# Tuning a nanobody against a DUF3224 protein

The target is a DUF3224 domain-containing protein from a Planctomycetota bacterium.

Target sequence: MPTANATFKIASWKEEPYTTEPQKMVQAHVARTFEGDLEGTSHTEYLMAYTPAGASFVGLERFTGKLKGKEGTFVFQREGDVGADGVVHERFHIIAGSGTGKLEGISGKGTWDSGHADSYPIAFEFTL

Starting nanobody, numbered sequentially along the chain: EVQLVESGGGLVQAGGSLRLSCVASGIDISDKFMAWYRQPPGNERDWVATIWDRYTGYADSVKGRFTVSRDNAKNTLYLQMNSLEPEDTATYYCWDFHRSIWGQGTLVTVSS

A model of the two together, with the target as the first chain:
């Protein structure tokens, strides 16, 4: 599988609680910017649960921009956990059939683990 | 326009106490993941404590001595440091997980 290597930054993060007891659960609206093999932006809608162990989440994210110079969009699904130390353990996959433009037919997956950082490296294993 | 500003550092004798503050502007830190890190001289940043919603977590080296707290109305994060040891000497940073931003840091020096 080819690999796309990029970095992202979180441009915004807004949470809207929908349950506060017995655990706080939120919808989160997140925007990211990407540089590298992915050049563009994304928006994620998360559902997150806060617990004494940290947090757990699922999300759908639409990327808009270029992947290795090919312009289009695709959606990927994220899922994972955040520990009490703020370290994220995540896996994701590209939703089949979500690609548009030059990215039509894209599929792929990856993992993302990170603690504190100024920017976040990420790698997509993809097929196009 | 997003800022985290730490304060409250200084020189303190071993066994002493300090309270650090981190005032946030341009972002709302209420109930979200926020953390304290520290960077000892010549070393990497180490995790100290995290607060999220009503929960807290601590590095083993500070458990029982440090307490993280938050005042949502003041948009301020706190770190109460008791029973300080020379090994606690570091620049202390608050960190917003969600925007991946740091404050400028506040120096804590613990003399023996």
């Amino acid at each position: 599988m080819p690999t796309a290597n990029a970095t992202f930054k979180i441009a915004s993060w807004k949470e809207e609680p929908y349950t506060t007891e017995p655990q706080k659960m939120v919808q989160a609206h997140v925007a990211r910017t990407f540089e590298g093999d992915l050049e563009g932006t994304s928006h994620t809608e998360y559902l997150m649960a806060y617990t004494p162990a940290g947090a757990s989440f699922v999300g759908l994210e639409r990327f808009t921009g270029k992947l290795k110079g090919k312009e289009g969009t695709f959606v990927f699904q994220r899922e994972g956990d955040v520990g009490a130390d703020g370290v994220v353990h995540e896996r994701f996959h590209i939703i089949a059939g979500s690609g548009t433009g030059k990215l039509e037919g894209i599929s792929g997956k990856g993992t993302w683990d990170s603690g504190h950082a100024d920017s976040y490296p990420i790698a997509f294993e993809f097929t196009l | 326009e997003v800022q985290l500003v730490e304060s409250g550092g200084g020189l303190v004798q071993a066994g002493g106490s300090l309270r650090l503050s981190c005032v946030a502007s341009g972002i709302d830190i209420s109930d979200k993941f926020m953390a304290w890190y520290r960077q000892p001289p010549g070393n990497e940043r180490d995790w100290v404590a995290t607060i999220w919603d009503r929960y807290t977590g601590y590095a083993d080296s500070v458990k029982g001595r440090f307490t993280v707290s938050r005042d949502n109305a003041k948009n301020t994060l706190y770190l109460q440091m008791n029973s300080l040891e020379p090994e606690d000497t570091a620049t202390y940073y608050c960190w917003d997980f969600h925007r991946s931003i740091w404050g400028q840091g506040t120096l804590v020096t613990v003399s023996s």

Every structure and every effect on binding described here comes from computation, not from experiment.

## CDR2 and CDR3 at the target's loops

How does mutating the binder's Thr50 to Asn change binding? It erodes predicted binding. In CDR2, Thr50 hydrogen-bonds to the backbone of target Ala84. Asn keeps that bond, adds one to the backbone of target Asp85 and rests against that residue. These added contacts do not explain the decline. The starting design remains the parent, the best design so far, on which each trial is built.

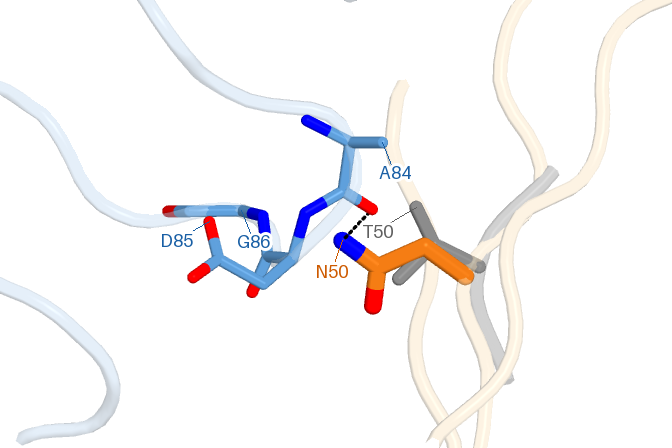
Binder Thr50 to Asn beside target Ala84, Asp85 and Gly86, with the old side chain gray, the new one orange and the target's residues blue. In every panel, a dashed line is a polar contact in that particular model; the description keeps to bonds found in a majority of the models.

Briefly, what do Arg99 to Lys and Ser100 to Lys in CDR3 do to binding? They are predicted to impair it. Lys99 keeps arginine's hydrogen bond to the backbone of target Ala11 but loses its hold on target Ile10. Lys100 lies against target Asp118 and Tyr120 without serine's hydrogen bond to the tyrosine. Either loss could matter, and the pair is dropped.

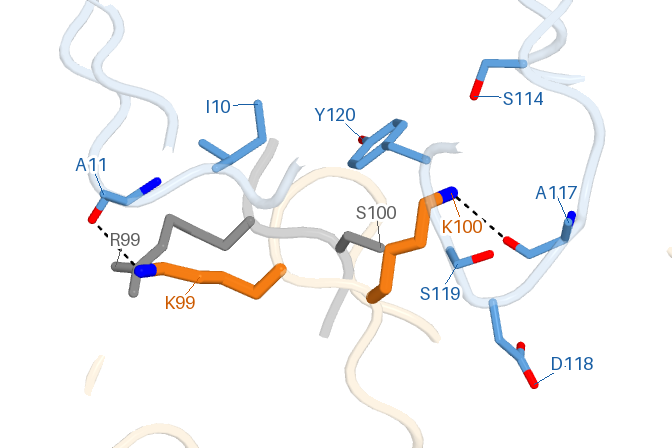
Binder Arg99 to Lys and Ser100 to Lys, with target Ile10, Ala11, Ala117, Asp118 and Tyr120.

What consequence do Tyr55 to Asn and Gly57 to Leu have in CDR2? Modelled binding becomes far weaker. In the parent, Tyr55 lies against target Tyr50, Thr51 and Pro52, while Gly57 only grazes target Ala84. The mutant cannot be placed reliably on the target, so its contacts are unknown. A lost ring and crowding by leucine are both plausible causes.

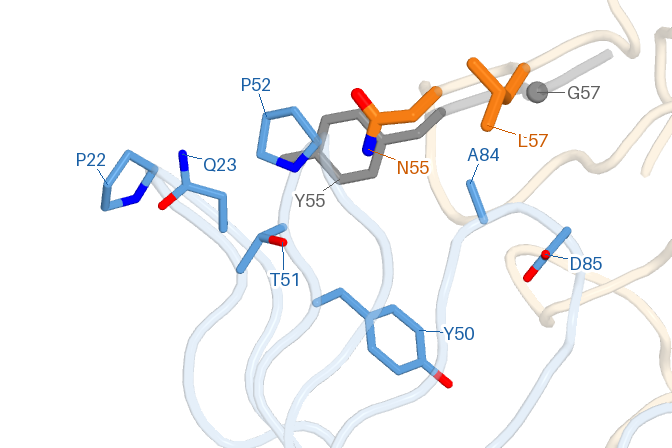
Binder Tyr55 to Asn and Gly57 to Leu, with target Tyr50, Thr51, Pro52 and Ala84.

Should we expect Arg54 to Asp in CDR2 and Trp95 to Tyr in CDR3 to boost binding? No, expect a decline. Arg54 forms a salt bridge with target Glu21 and bonds to the backbone of target Pro22. Asp makes no lasting contact, and its negative charge may be repelled by the glutamate. Tyr95 stays against target His116 and trades contact with Gly115 for a hydrogen bond to Tyr120. The parent stands.

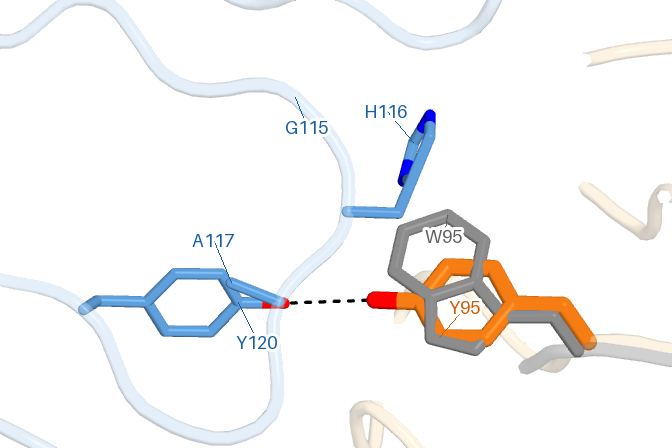
Binder Trp95 to Tyr, with target Gly115, His116 and Tyr120.

## CDR1, CDR3 and the target's N-terminal strand

Is Lys32 to Asn in CDR1, together with Arg99 to Glu in CDR3, harmful or helpful? Neither, by the prediction. Asn32 gives up lysine's contact with target Glu15, which binder His98 now meets. Glu99 lets go of target Ile10 and Ala11 and merely brushes Trp13. The parent is retained, but the tie suggests that arginine's backbone bonds here are dispensable.

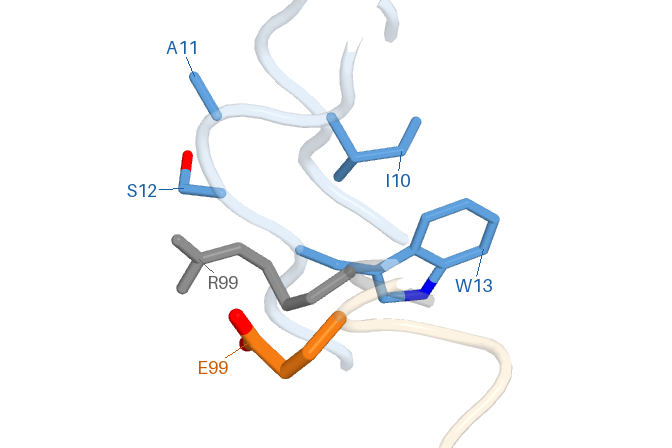
Binder Arg99 to Glu, with target Ile10, Ala11, Ser12 and Trp13.

How do Met34 to Ile in CDR1 and Arg99 to Leu in CDR3 change binding? They boost it in the model. Leu99 exchanges arginine's bonds to target Ile10 and Ala11 for packing against Ser12. Residue 34 has no stable target contact in either form, so any contribution is probably indirect.

Elsewhere, binder Phe33 shifts from target Tyr50 and Gly54 toward Ala84 and Gly86, and binder Asp31 loses its salt bridge with target Lys24. Neither mutation can be credited alone, and both pass into the new parent.

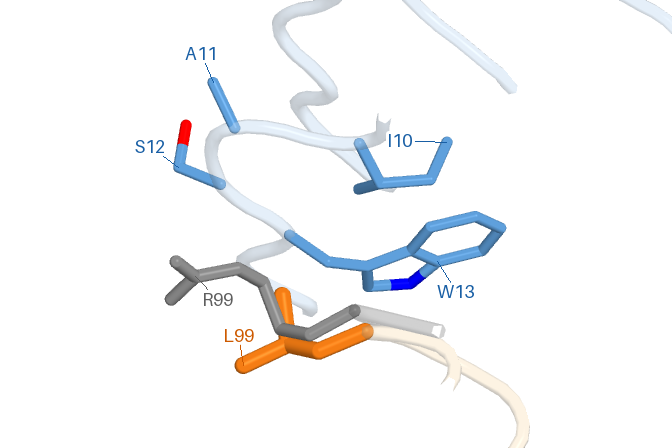
Binder Arg99 to Leu, with target Ile10, Ala11, Ser12 and Trp13.

## Around target Pro52, Val82 and Ala84

In short, what does the binder's Tyr55 to Val do to binding? It greatly impairs predicted binding. Tyrosine spans target Tyr50, Thr51 and Pro52, whereas valine reaches only the proline. Neighboring binder Arg54 also loses its bond to the backbone of target Pro22. Aromatic rings stack well on proline, and a short, branched side chain probably cannot cover the same surface.

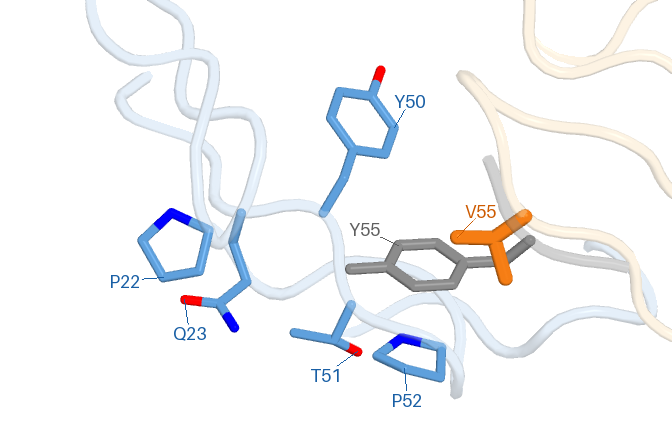
Binder Tyr55 to Val, with target Tyr50, Thr51 and Pro52.

What follows from mutating Phe33 to Trp in CDR1? Computed binding is essentially unchanged. The larger ring keeps target Val82 and exchanges Ala84 and Gly86 for Tyr50, Gly54, Ala55 and Gly83. Meanwhile, binder Trp95 leaves target Gly86, and binder Phe97 leaves target Trp13. The gains and losses may cancel, and Phe33 stays.

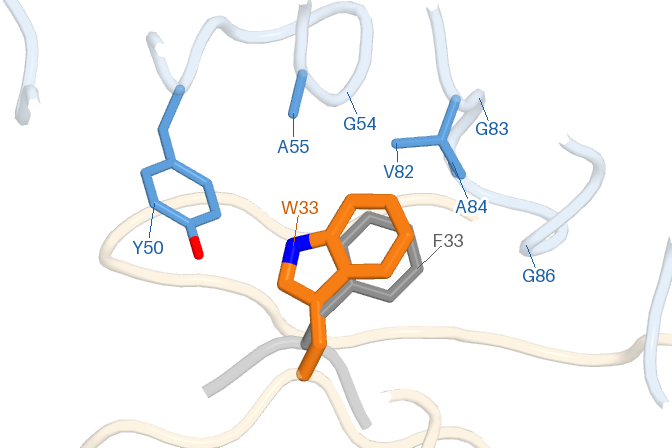
Binder Phe33 to Trp, with target Tyr50, Gly54, Val82, Ala84 and Gly86.

Should we expect a boost from Gly57 to Ser in CDR2 and Phe97 to Ile in CDR3? No, expect a steep decline. Ser57 settles against target Ala84, but binder Phe33 and Trp47 lose touch with that residue. Ile97 keeps target Gly86 and Val88 and gains a backbone hydrogen bond to Tyr120, yet misses Trp13 and Val82. Poorer filling of this hydrophobic patch is a likely cause, though serine may share the blame.

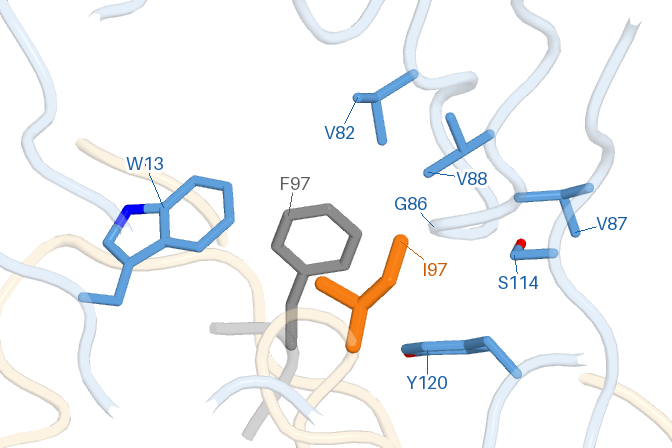
Binder Phe97 to Ile, with target Trp13, Val82, Gly86, Val88 and Tyr120.

Is the binder's Gly57 to Ala harmful or helpful? Helpful, according to the prediction. Like glycine, alanine only skims target Ala84, so direct contact does not explain the gain. Its methyl group may steady CDR2 by limiting backbone freedom. Elsewhere, binder His98 gains a hydrogen bond to target Tyr50 as binder Tyr55 leaves that residue, and binder Phe33 regains target Gly54. Ala57 joins Ile34 and Leu99 in the parent.

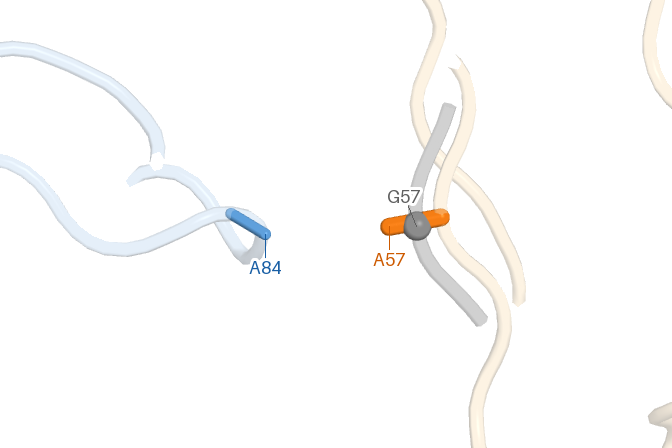
Binder Gly57 to Ala, with target Ala84.

## The flanks near target Glu21 and Ser12

How does Arg54 to Gly in CDR2 alter binding? It sharply erodes predicted binding. In this parent, arginine pairs with target Glu21 and hydrogen-bonds to the backbone of target Thr20. Glycine has no side chain to do either, and binder Trp52 also slips off target Tyr50. The long, positive side chain appears to anchor CDR2 to this target loop.

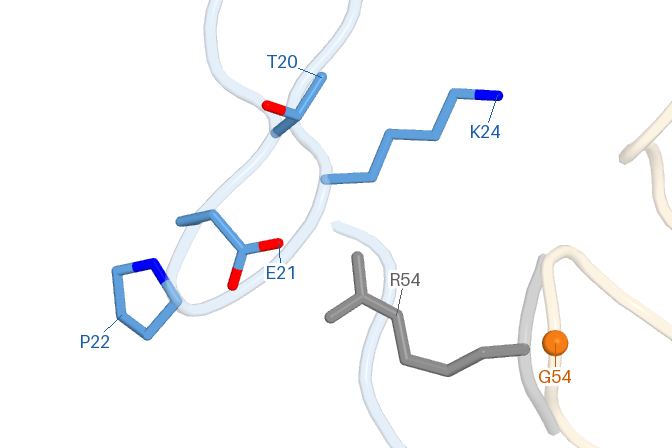
Binder Arg54 to Gly, with target Thr20, Glu21, Pro22 and Lys24.

Briefly, what does Leu99 to Ile in CDR3 do? It severely impairs modelled binding. Isoleucine loses leucine's contact with target Ser12 and only grazes Tyr120. Binder Phe33 and Trp95 both leave target Gly86, though they find other neighbors. The two side chains are isomers, so shape is the likely issue: branching next to the backbone may disturb the loop.

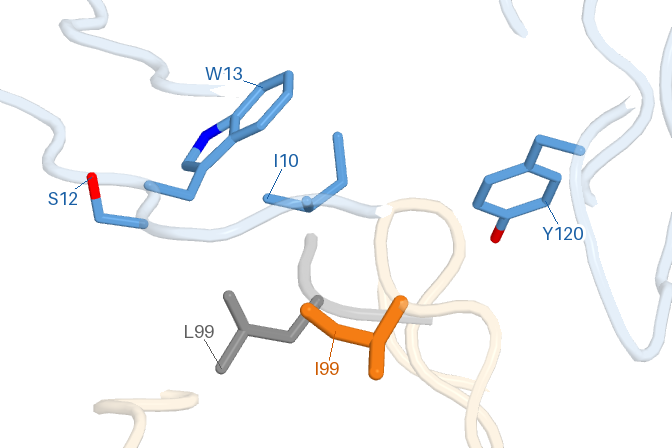
Binder Leu99 to Ile, with target Ile10, Ser12, Trp13 and Tyr120.

What consequence do Asp31 to Glu in CDR1 and Arg54 to Leu in CDR2 have? Binding is predicted to weaken. The longer Glu31 forms a salt bridge with target Lys24, which aspartate hardly reaches in the parent. Nonpolar Leu54, however, abandons target Thr20 and Glu21. The new charge pair apparently cannot make up for the arginine, and neither mutation is kept.

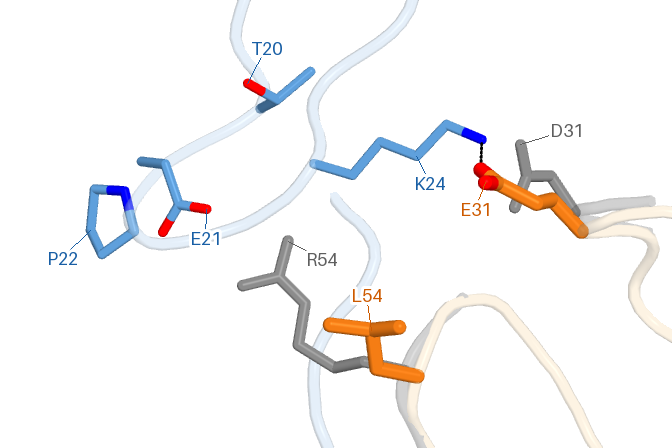
Binder Asp31 to Glu and Arg54 to Leu, with target Thr20, Glu21, Pro22 and Lys24.

## The binder's aromatic rings and their CDR2 neighbors

Should we expect Phe33 to Tyr in CDR1 and Tyr55 to His in CDR2 to boost binding? No, a large drop is predicted. Tyr33 adds a hydrogen bond to the backbone of target Gly83 but loses Ala84 and Gly86. His55 still meets target Thr51 and Pro52, though with a smaller, more polar ring. Burying a hydroxyl or shrinking that ring could each be costly, and this trial cannot separate them.

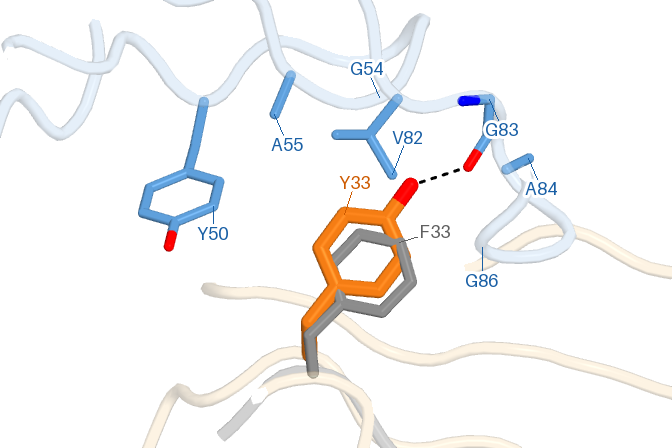
Binder Phe33 to Tyr, with target Tyr50, Val82, Gly83, Ala84 and Gly86.

Are the binder mutations Arg54 to Lys and Phe97 to Ile harmful or helpful? Harmful, by the computation. Lys54 preserves the salt bridge with target Glu21 and bonds to the backbone of Pro22 in place of Thr20. Ile97 retains only target Gly86, losing Trp13, Val82 and Val88. Suspicion again falls on the missing ring, although Ile97 is not tested alone.

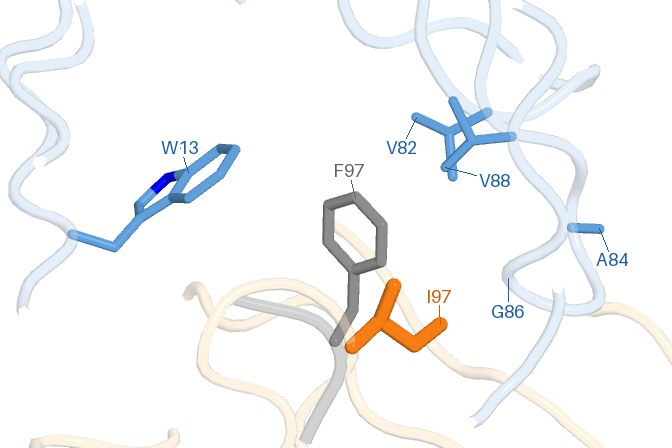
Binder Phe97 to Ile, with target Trp13, Val82, Gly86 and Val88.

How do Asp53 to Gly and Ala57 to Val, both in CDR2, change binding? They erode it greatly in the model. Gly53 loses aspartate's contact with target Lys24, and binder Arg54 loses its bond to target Thr20. Val57 presses on target Ala84 more than alanine does. A looser loop, crowding at position 57 or both may be responsible, and the parent is unchanged.

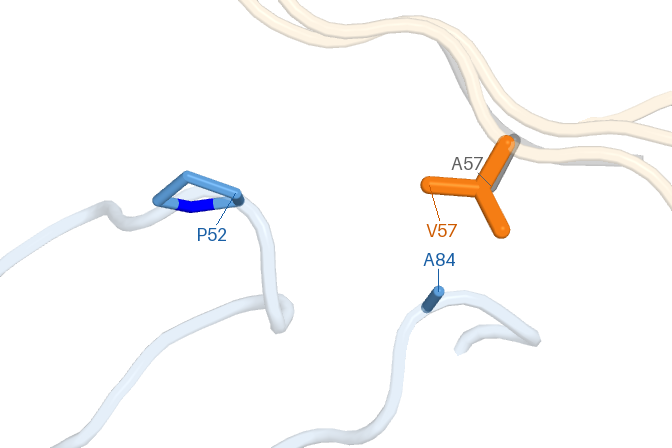
Binder Ala57 to Val, with target Pro52 and Ala84.

## CDR3 near target Asp118 and Tyr120

What do Ser30 to Glu in CDR1 and Ser100 to Asn in CDR3 do to binding? They are predicted to improve it. Asn100 keeps serine's packing and hydrogen bond with target Tyr120 and adds a bond to the backbone of target Asp118. Binder Arg45, in the framework, gains a salt bridge with the same aspartate.

The longer amide plausibly suits this polar loop. Residue 30 has no lasting target contact before or after, but an effect of its new charge cannot be excluded. Both mutations enter the parent.

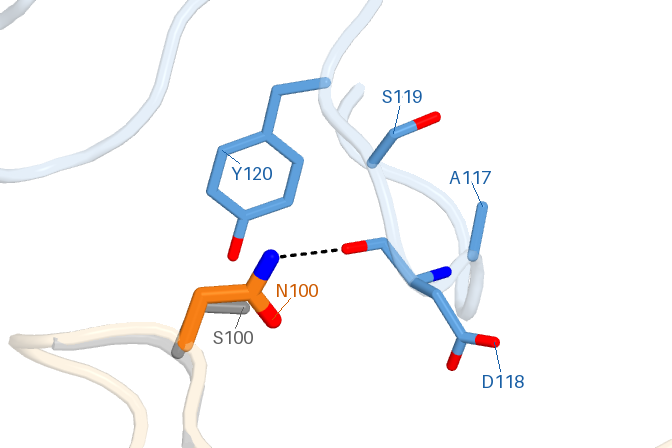
Binder Ser100 to Asn, with target Ala117, Asp118, Ser119 and Tyr120.

What consequence does the binder's Leu99 to Asn have? Essentially none for predicted binding. Asn99 leaves target Ser12 and just brushes Ile10 and Trp13. Binder Arg45 loses its salt bridge, while binder Asn100 bonds to the backbone of target Ala117 and binder Trp102 meets target His116. Leu99 stays, but the tie suggests that losing Ser12 does not by itself explain isoleucine's poor showing.

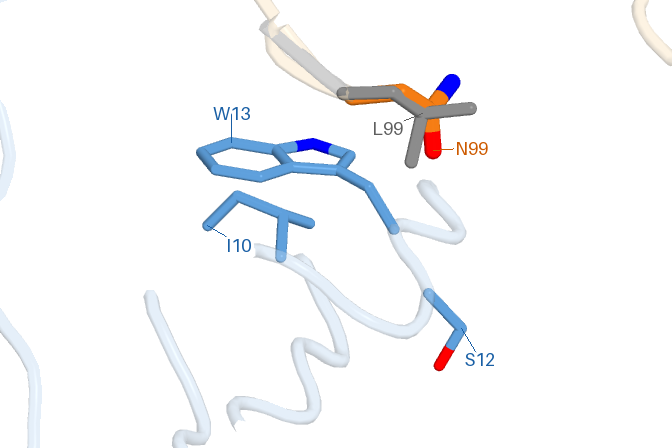
Binder Leu99 to Asn, with target Ile10, Ser12 and Trp13.

## The whole interface

The best design carries Ser30 to Glu, Met34 to Ile, Gly57 to Ala, Arg99 to Leu and Ser100 to Asn. It is predicted to bind far better than the starting nanobody, with a confidently modelled interface.

Final sequence: EVQLVESGGGLVQAGGSLRLSCVASGIDIEDKFIAWYRQPPGNERDWVATIWDRYTAYADSVKGRFTVSRDNAKNTLYLQMNSLEPEDTATYYCWDFHLNIWGQGTLVTVSS

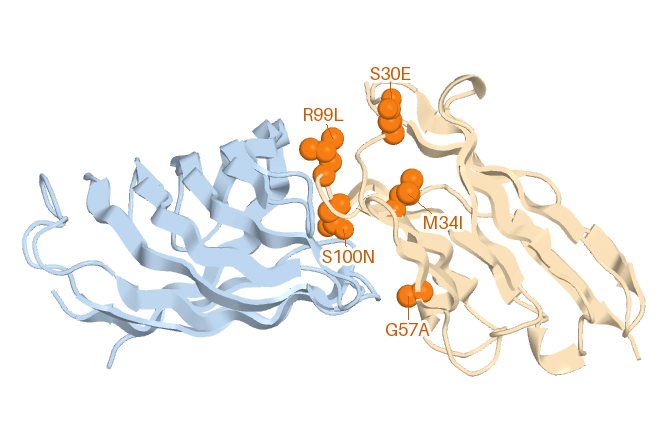
The final complex, with the target pale blue, the binder pale orange and the side chains that differ from the start as orange spheres.

The predictions favor an aromatic center. Binder Phe33 and Phe97 share target Val82 and Gly86, with Phe97 extending to Trp13 and Val88, while binder Trp52 and Tyr55 lie against target Pro52. Trp is tolerated at position 33. Binder Trp47 and Thr50 hold target Ala84, and binder His98 bonds to target Glu15 and Tyr50, although the roles of Trp47, Trp52 and His98 rest on modelled contacts alone.

Around that center, the predictions favor a long, positive side chain at binder position 54, with Arg facing target Glu21, and a neutral hydrogen-bonding one at 100, with Asn facing target Asp118 and Tyr120. Position 57 does best with a small alanine, and position 99 accepts either Leu or Asn.

They argue against Val at binder position 55, Gly at 54, Ile at 99 and Asn at 50. On evidence from paired mutations only, they also disfavor losing the ring at 97 or going larger than alanine at 57. An extra hydrogen bond or salt bridge is no assurance of better predicted binding, especially when it comes with a loss of aromatic packing or of the arginine at 54.